The target was the Transposase IS204/IS1001/IS1096/IS1165 zinc-finger domain-containing protein from Caldimonas.

Target sequence: MAMNASTTPAPGALPIIVETVHERGRSLRIAGRAEDCAPSCGHCGPGTRMVRHGLFTRQVRDLPQDGRPTWLAVRVTRWRCARCGHTAMPALTGIPGRRRMTQRLMAWLVDAAATRCAAQLARETGLDEKTVREVLGTARRPAAGA

Starting minibinder: SILKVMAKNAGPYEIVLAKLFIRRLREMKKEGKSEKEIEEKIKFRFGPRAIEPKDIKKIVKLLFKE

Co-folded model of the target and the binder:
């Protein structure tokens, strides 16, 4: 059922069917395809026919596995509204549409920042320290609020 | 099994991740790591909110029974 209020990461499965796993140096590289369905058109609304309009690959960071930086390469269908011609990307649970990180990695960083500095988090995740600082939100989450 | 305890209700992606992690735990056991060291590894992997302490202890118990 729903996770209790003390469980911060939403453990919901990422909608990825794994195709390959490669261990390359320190990195873990996982390639797969999204379980996806046609999105709604943002202009015409739900129920308007959407047609497949190409493929693209999203590169996304996930939680490190055994200290290894983890990259996902997810093949995703691009869709186009048959009525207005605007393109739309499917929503992928746990992977924000314009982010190069899973929601759970971002949430974990925020939670862990209560006891760890950005440099330590960068070492633990394999992210650049600047990226960690951006997630921790010098604009969104003041250090006092951590 | 260890996988069932670790990856309850997991989808295909999470099962792959769990299998990779269990492989690492078995390597740690072969390297002579203690139960406590392995317990800490599991705690770090999941964080205090993503896995219950009772399940951590169960995983360690099963690992050392192998």
């Amino acid at each position: 059922m729903a996770m209790n209020a003390s469980t911060t990461p939403a453990p919901g499965a990422l909608p990825i069917i794994v195709e390959t796993v490669h261990e390359r140096g320190r990195s873990l590289r996982i390639a797969g395809r999204a379980e996806d369905c046609a999105p709604s058109c943002g202009h015409c609304g739900p129920g308007t026919r959407m047609v497949r309009h190409g493929l693209f690959t999203r590169q996304v960071r996930d939680l490190p596995q055994d200290g290894r930086p983890t990259w996902l390469a997810v093949r995703v269908t691009r869709w186009r509204c048959a009525r207005c011609g605007h393109t739309a990307m499917p929503a992928l649970t746990g992977i924000p549409g314009r982010r190069r990180m899973t929601q759970r990695l971002m949430a974990w960083l925020v939670d862990a920042a209560a006891t760890r500095c950005a440099a330590q988090l960068a070492r633990e995740t394999g992210l650049d320290e600047k990226t960690v600082r951006e997630v921790l939100g010098t604009a969104r989450r003041p250090a006092a609020g951590a | 099994s260890i996988l069932k305890v670790m990856a309850k209700n997991a989808g295909p992606y999470e099962i792959v991740l769990a299998k990779l992690f269990i492989r690492r735990l078995r390597e740690m056991k072969k390297e002579g790591k203690s139960e406590k060291e392995i317990e800490e590894k599991i705690k770090f992997r999941f964080g205090p909110r993503a896995i219950e302490p009772k399940d951590i202890k169960k995983i360690v118990k099963l690992l050392f029974k192998e």

All structures and binding outcomes here were computed, not measured.

## Variant 1

G11M and A50H were tried together; predicted binding held about steady. Neither binder loop position had touched the target consistently. In a shifted pose, M11 rested against target A13 and H50 grazed target T8, apparently to little benefit. The starting design remained the reference.

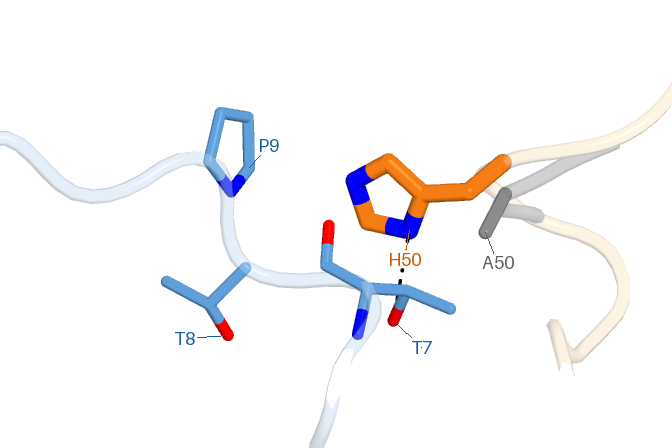
A50H near target T7, T8 and P9, with the old binder overlaid on the new pose (old side chain gray, new orange, target residues blue). The close-ups each come from a single predicted structure, whose polar contacts are dashed; the description keeps to bonds found in a majority of the models.

## Variant 2

The L20N/R49E variant, modelled with the target, seemed a far weaker binder and had no reliable pose. In binder helix 2, L20 had packed against target L28, while R49 in helix 3 had only brushed target S6. A polar asparagine probably suited the hydrophobic contact poorly, though the charge reversal could also have contributed.

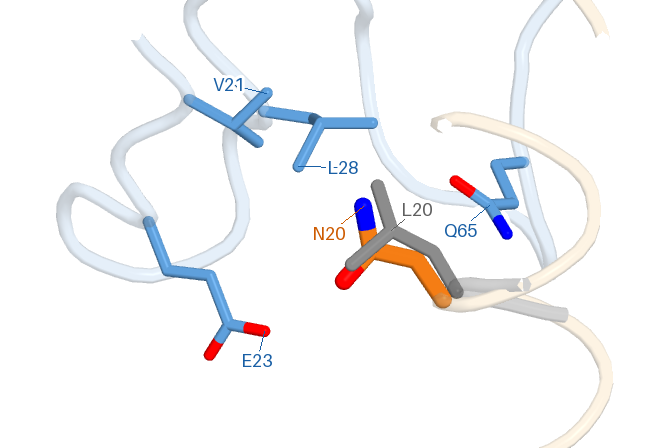
L20N beside target V21, E23, L28 and Q65.

## Variant 3

Adding G11M and V16I was expected to weaken binding, and the binder could not be placed with confidence. V16 in helix 2 had sat against target V18. Since G11M had been tolerated in variant 1, the likelier cause was isoleucine's extra bulk at a close-fitting contact, although V16I was not tested alone.

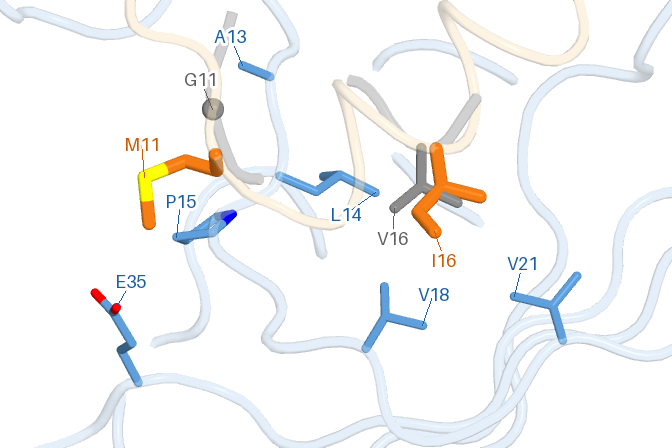
V16I and G11M with target A13, L14, V18 and V21.

## Variant 4

With G11A, E14A, L20P and F44M, predicted binding dropped sharply, leaving no dependable pose. Alanine removed the carboxylate through which E14, in helix 2, had formed a salt bridge with target R104. Proline replaced the leucine facing target L28 and may have distorted the same helix. Binder G11 and F44 had made little or no contact, so they were less obvious suspects.

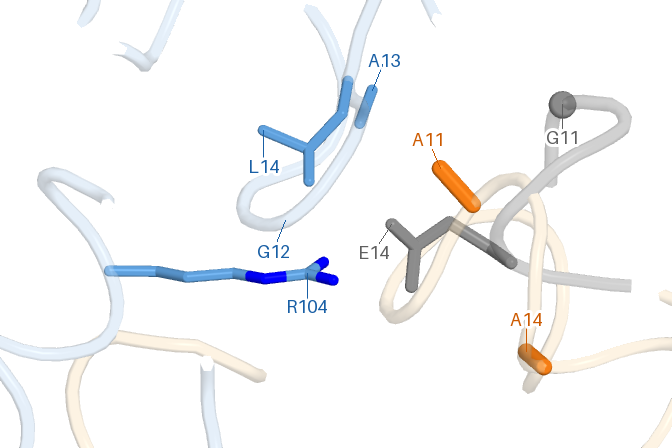
E14A and G11A near target G12, A13, L14 and R104.

## Variant 5

The R24K/K41Y/F46A/P48T variant seemed a stronger binder in the model and became the reference. Binder R24 and K41 had both formed salt bridges with target D66; now K24 packed against it and Y41 hydrogen-bonded to it. In helix 3, T48 reached target W108 where proline had made no lasting contact, while position 46 stayed off the interface.

The pose shifted, adding hydrogen bonds from binder E14 to the backbone of target L14 and from binder R49 to target Q65. Removing proline may have let helix 3 settle differently, but no single substitution could be credited.

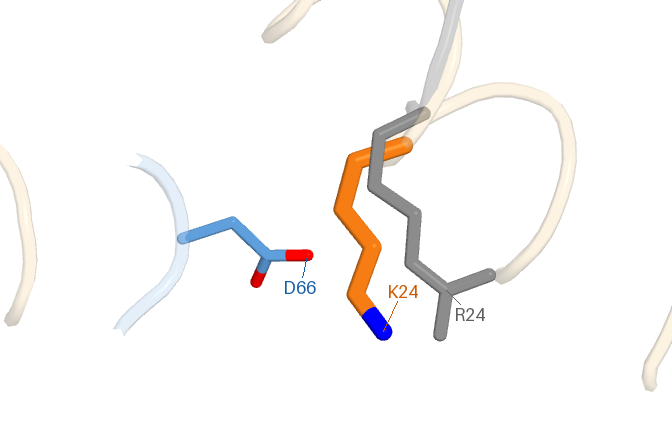
R24K beside target D66.

## Variant 6

Adding R49M and K58E was expected to tighten binding, and both were carried forward. Position 49 exchanged a hydrogen bond with target Q65 for packing against it, which suits methionine's flexible, nonpolar chain. Its neighbour T48 gained contact with target P64, including a hydrogen bond to its backbone. Position 58 in helix 4 had no stable contact before or after, so the gain plausibly arose around M49, though a charge effect from K58E remained possible.

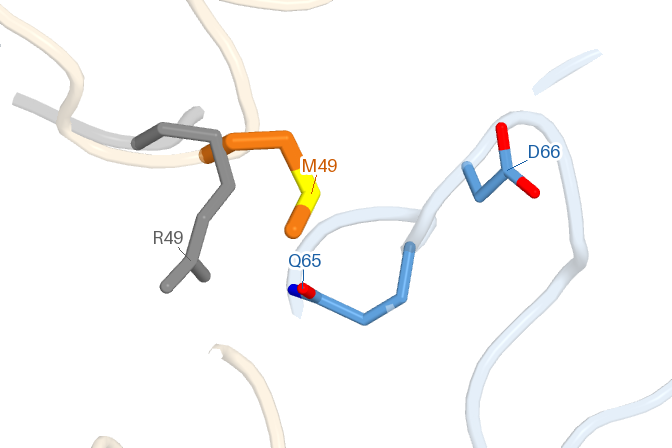
R49M with target Q65 and D66.

## Variant 7

Y13W and G47H were tried next; binding fell steeply, per the model, and no credible pose emerged. Y13 in helix 2 had nestled among target L14, I16, V18, I30 and L72 while hydrogen-bonding to target D62. Tryptophan is larger and lacks the hydroxyl, so it probably fitted this pocket badly. Histidine also added bulk where binder G47 had skimmed target W108.

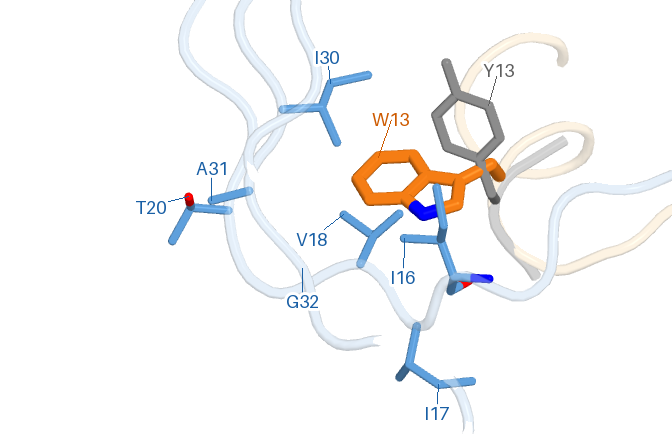
Y13W overlaid on the reference pose, near target I16, I17, V18 and I30.

## Variant 8

Modelled with the target, the E14H/V16A/L17D/R45K variant appeared to bind far more weakly, and its placement was uncertain. E14H removed the negative charge facing target R104, and V16A shortened the side chain against target V18. L17D put a carboxylate where leucine had packed on target Q65, possibly at a high cost in desolvation. R45K at least preserved the positive charge that had paired with target D66.

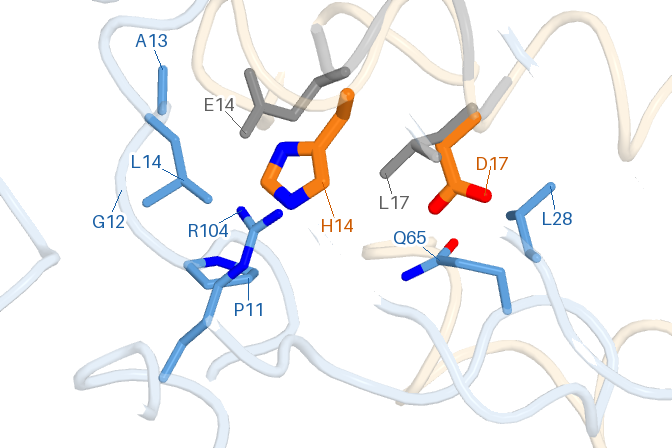
E14H and L17D overlaid on the reference pose, with target A13, L14, Q65 and R104.

## Variant 9

Introducing Y13L, R45I and A50E was expected to make binding much weaker. L13 kept most of the hydrophobic pocket contacts but lost target I16 and the hydrogen bond to target D62, suggesting that nonpolar packing alone was insufficient. I45 gave up arginine's salt bridge with target D66, while E50 leaned on target P11. Binder F21 and M49 also came away from target D66 and Q65, respectively, so the losses spanned two sites.

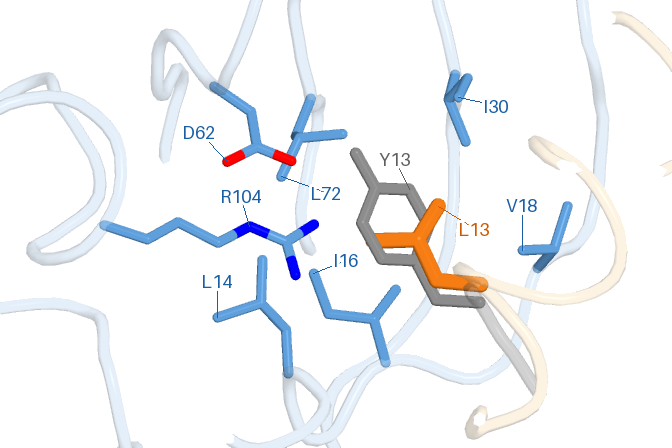
Y13L among target L14, I16, V18, I30, D62 and L72.

## Variant 10

With L17I, R45K, T48E and M49Y, computed binding dropped heavily and the pose was unresolved. All four positions had touched the target loop running from L63 to D66. Glutamate could not donate a side-chain hydrogen bond to the backbone of target P64 as threonine could, and the altered shapes at binder positions 17 and 49 may have fitted poorly around target Q65.

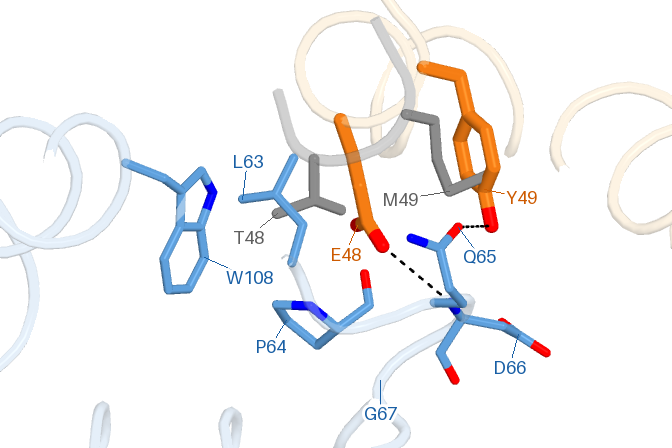
T48E and M49Y beside target L63, P64, Q65 and W108.

## Variant 11

The L20M/P53Y variant seemed about equal to the reference in the model and was not kept. M20 preserved the contact with target L28 and also reached target V21, but binder R23 lost its salt bridge with target E23, along with its proximity to the like-charged target R68. Y53 in helix 4 made no consistent contact. Position 20 apparently tolerated another hydrophobic side chain of similar size.

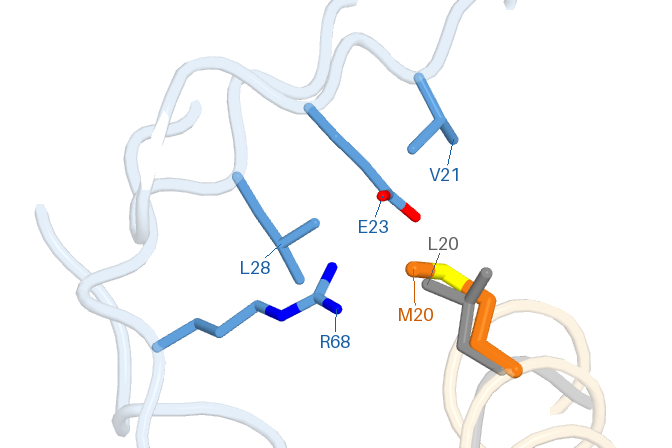
L20M with target V21, E23, L28 and R68.

## Variant 12

Adding Y13W, E14Q, L17S and R23H was predicted to weaken binding greatly, with no trustworthy pose. All four lay in helix 2. E14Q and R23H removed the charges paired with target R104 and E23, serine offered target Q65 less surface than leucine had, and tryptophan again replaced the pocket tyrosine. Any of these could have contributed.

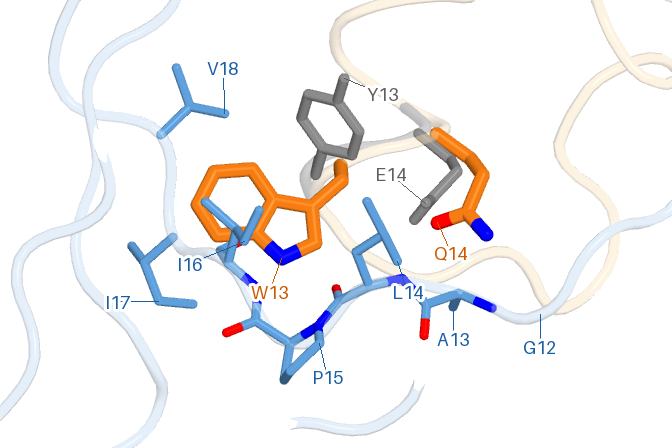
Y13W and E14Q overlaid on the reference pose, along target G12 to V18.

## Variant 13

F21Y, K43L, G47Y and T48M were tried together; binding declined, per the model. Y21 added hydrogen bonds to target Q65 and the D66 backbone, Y47 spread across target T8, P9, P11, L63 and W108, and L43 stayed clear of the interface. However, M48 lost threonine's hydrogen bond to target P64, and binder Y13, R45 and M49 lost packing against target I16, D66 and Q65, respectively. The larger side chains may have won new contacts at the expense of more useful ones.

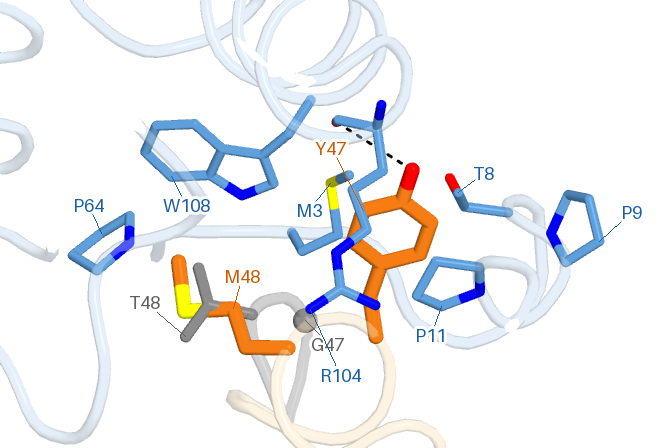
T48M and G47Y with target T8, P9, P11, P64 and W108.

## Variant 14

The K4E/G47K/A50L variant, modelled in complex, appeared to bind more strongly and became the reference. Where glycine had only grazed target W108, K47 formed a salt bridge with target D111. In the loop after helix 3, L50 packed against target L63 and R104, replacing alanine's faint contact with target P11. Binder E14 gained packing on target R104, although R45 lost its salt bridge with target D66.

Position 4 in helix 1 remained out of contact. The new charge pair and the fuller hydrophobic packing were thus the likely sources of the gain, in unknown proportions.

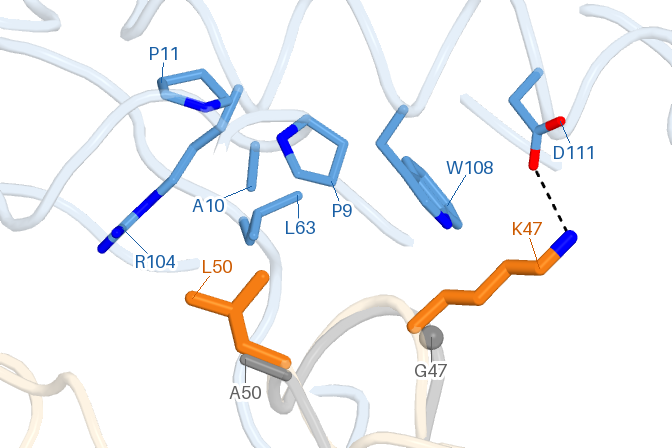
A50L and G47K near target L63, R104, W108 and D111.

## Variant 15

Introducing E14W, F21Q, R45Q and T48V was expected to make binding far weaker, and no convincing pose was found. Tryptophan could not replace glutamate's salt bridge with target R104, and both glutamines displaced residues that had packed on target D66. Valine matched threonine's shape but lacked a hydroxyl for the backbone of target P64. These effects could not be separated.

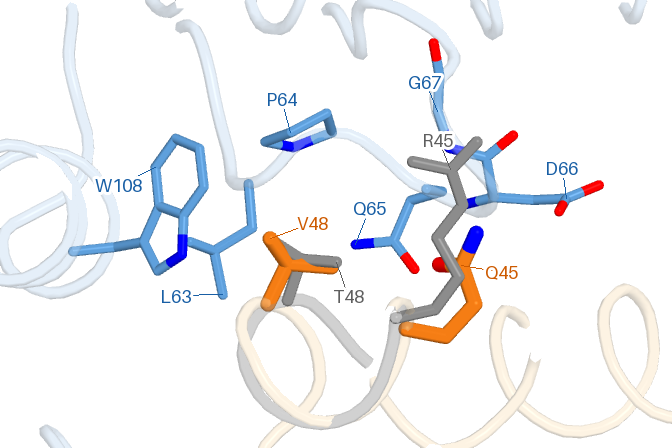
T48V and R45Q overlaid on the reference pose, with target L63, P64, D66 and W108.

## Variant 16

With F44S, R45K, K47R and T48E, predicted binding fell sharply. R47 touched target D111 without lysine's salt bridge, and E48 stayed against target P64 and W108 but lost the backbone hydrogen bond and the contact with target L63. A carboxylate was probably unwelcome on that largely nonpolar patch. K45 gained a salt bridge with target D66, but binder K24 lost its own, and binder F21 and M49 lost their packing. F44S removed only a marginal contact with target R116.

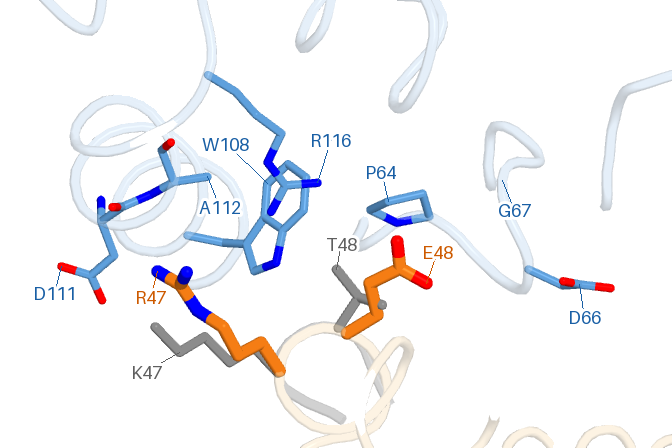
T48E and K47R beside target P64, W108 and D111.

## Variant 17

The P12S/M49Y variant seemed a much weaker binder in the model. S12 in helix 2 kept proline's contact with target I17 and added a hydrogen bond to the backbone of target V18. Y49 still packed on target Q65 and also hydrogen-bonded to it. Elsewhere, further contacts formed, but binder E14 lost packing on target R104, and binder F21 and Y41 lost their interactions with target D66. This mixed picture did not explain so large a drop.

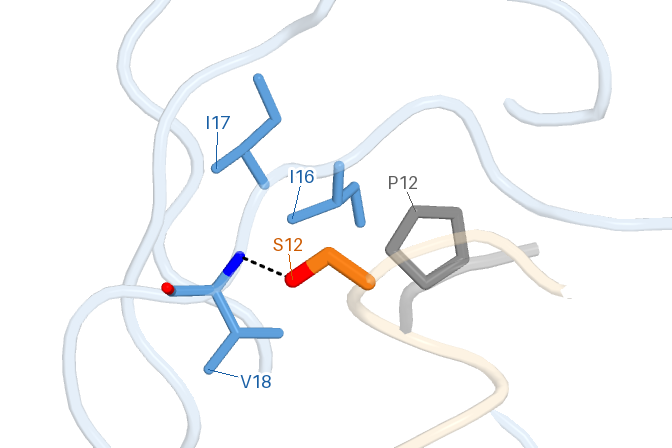
P12S with target I16, I17 and V18.

## Final design

Variant 14 was the best design overall, predicted to bind far better than the start. It carried K4E, R24K, K41Y, F46A, G47K, P48T, R49M, A50L and K58E.

Final sequence: SILEVMAKNAGPYEIVLAKLFIRKLREMKKEGKSEKEIEEYIKFRAKTMLIEPKDIKEIVKLLFKE

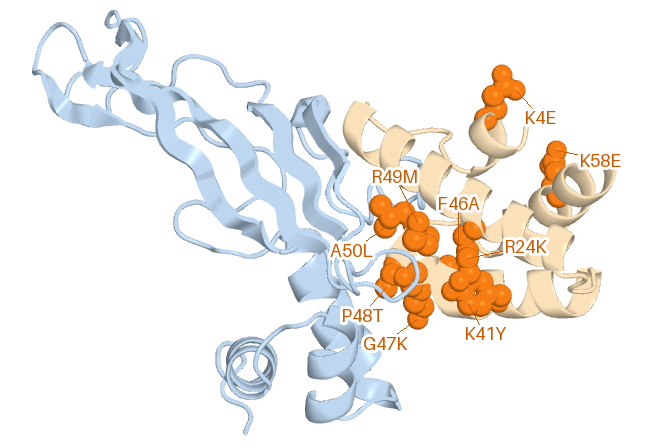
The final complex, with the target pale blue, the binder pale orange and side chains that differ from the start as orange spheres.

## What the predictions favored

On binder helix 2, the predictions favored keeping Y13, whose ring occupied a hydrophobic pocket while it hydrogen-bonded to target D62, and an acidic E14 opposite target R104. They also favored modestly sized nonpolar side chains: valine at 16 against target V18, leucine at 17 against target Q65, and leucine or methionine at 20 against target L28.

Around the target's L63–D66 loop, the preferred design surrounded target D66 with the aromatic and basic binder residues F21, K24, Y41 and R45. It placed a small hydrogen-bond donor, T48, by target P64 and W108, with hydrophobic M49 on target Q65 and L50 on target L63 and R104. A lysine at 47 paired with target D111.

The predictions disfavored variants that replaced binder Y13 or E14, put polar residues at 17 or 20, or introduced proline at 20, glutamate at 48 or tyrosine at 49, although each came with other substitutions. Extra contacts from bulky side chains did not improve predicted binding when existing contacts with the target loop were lost.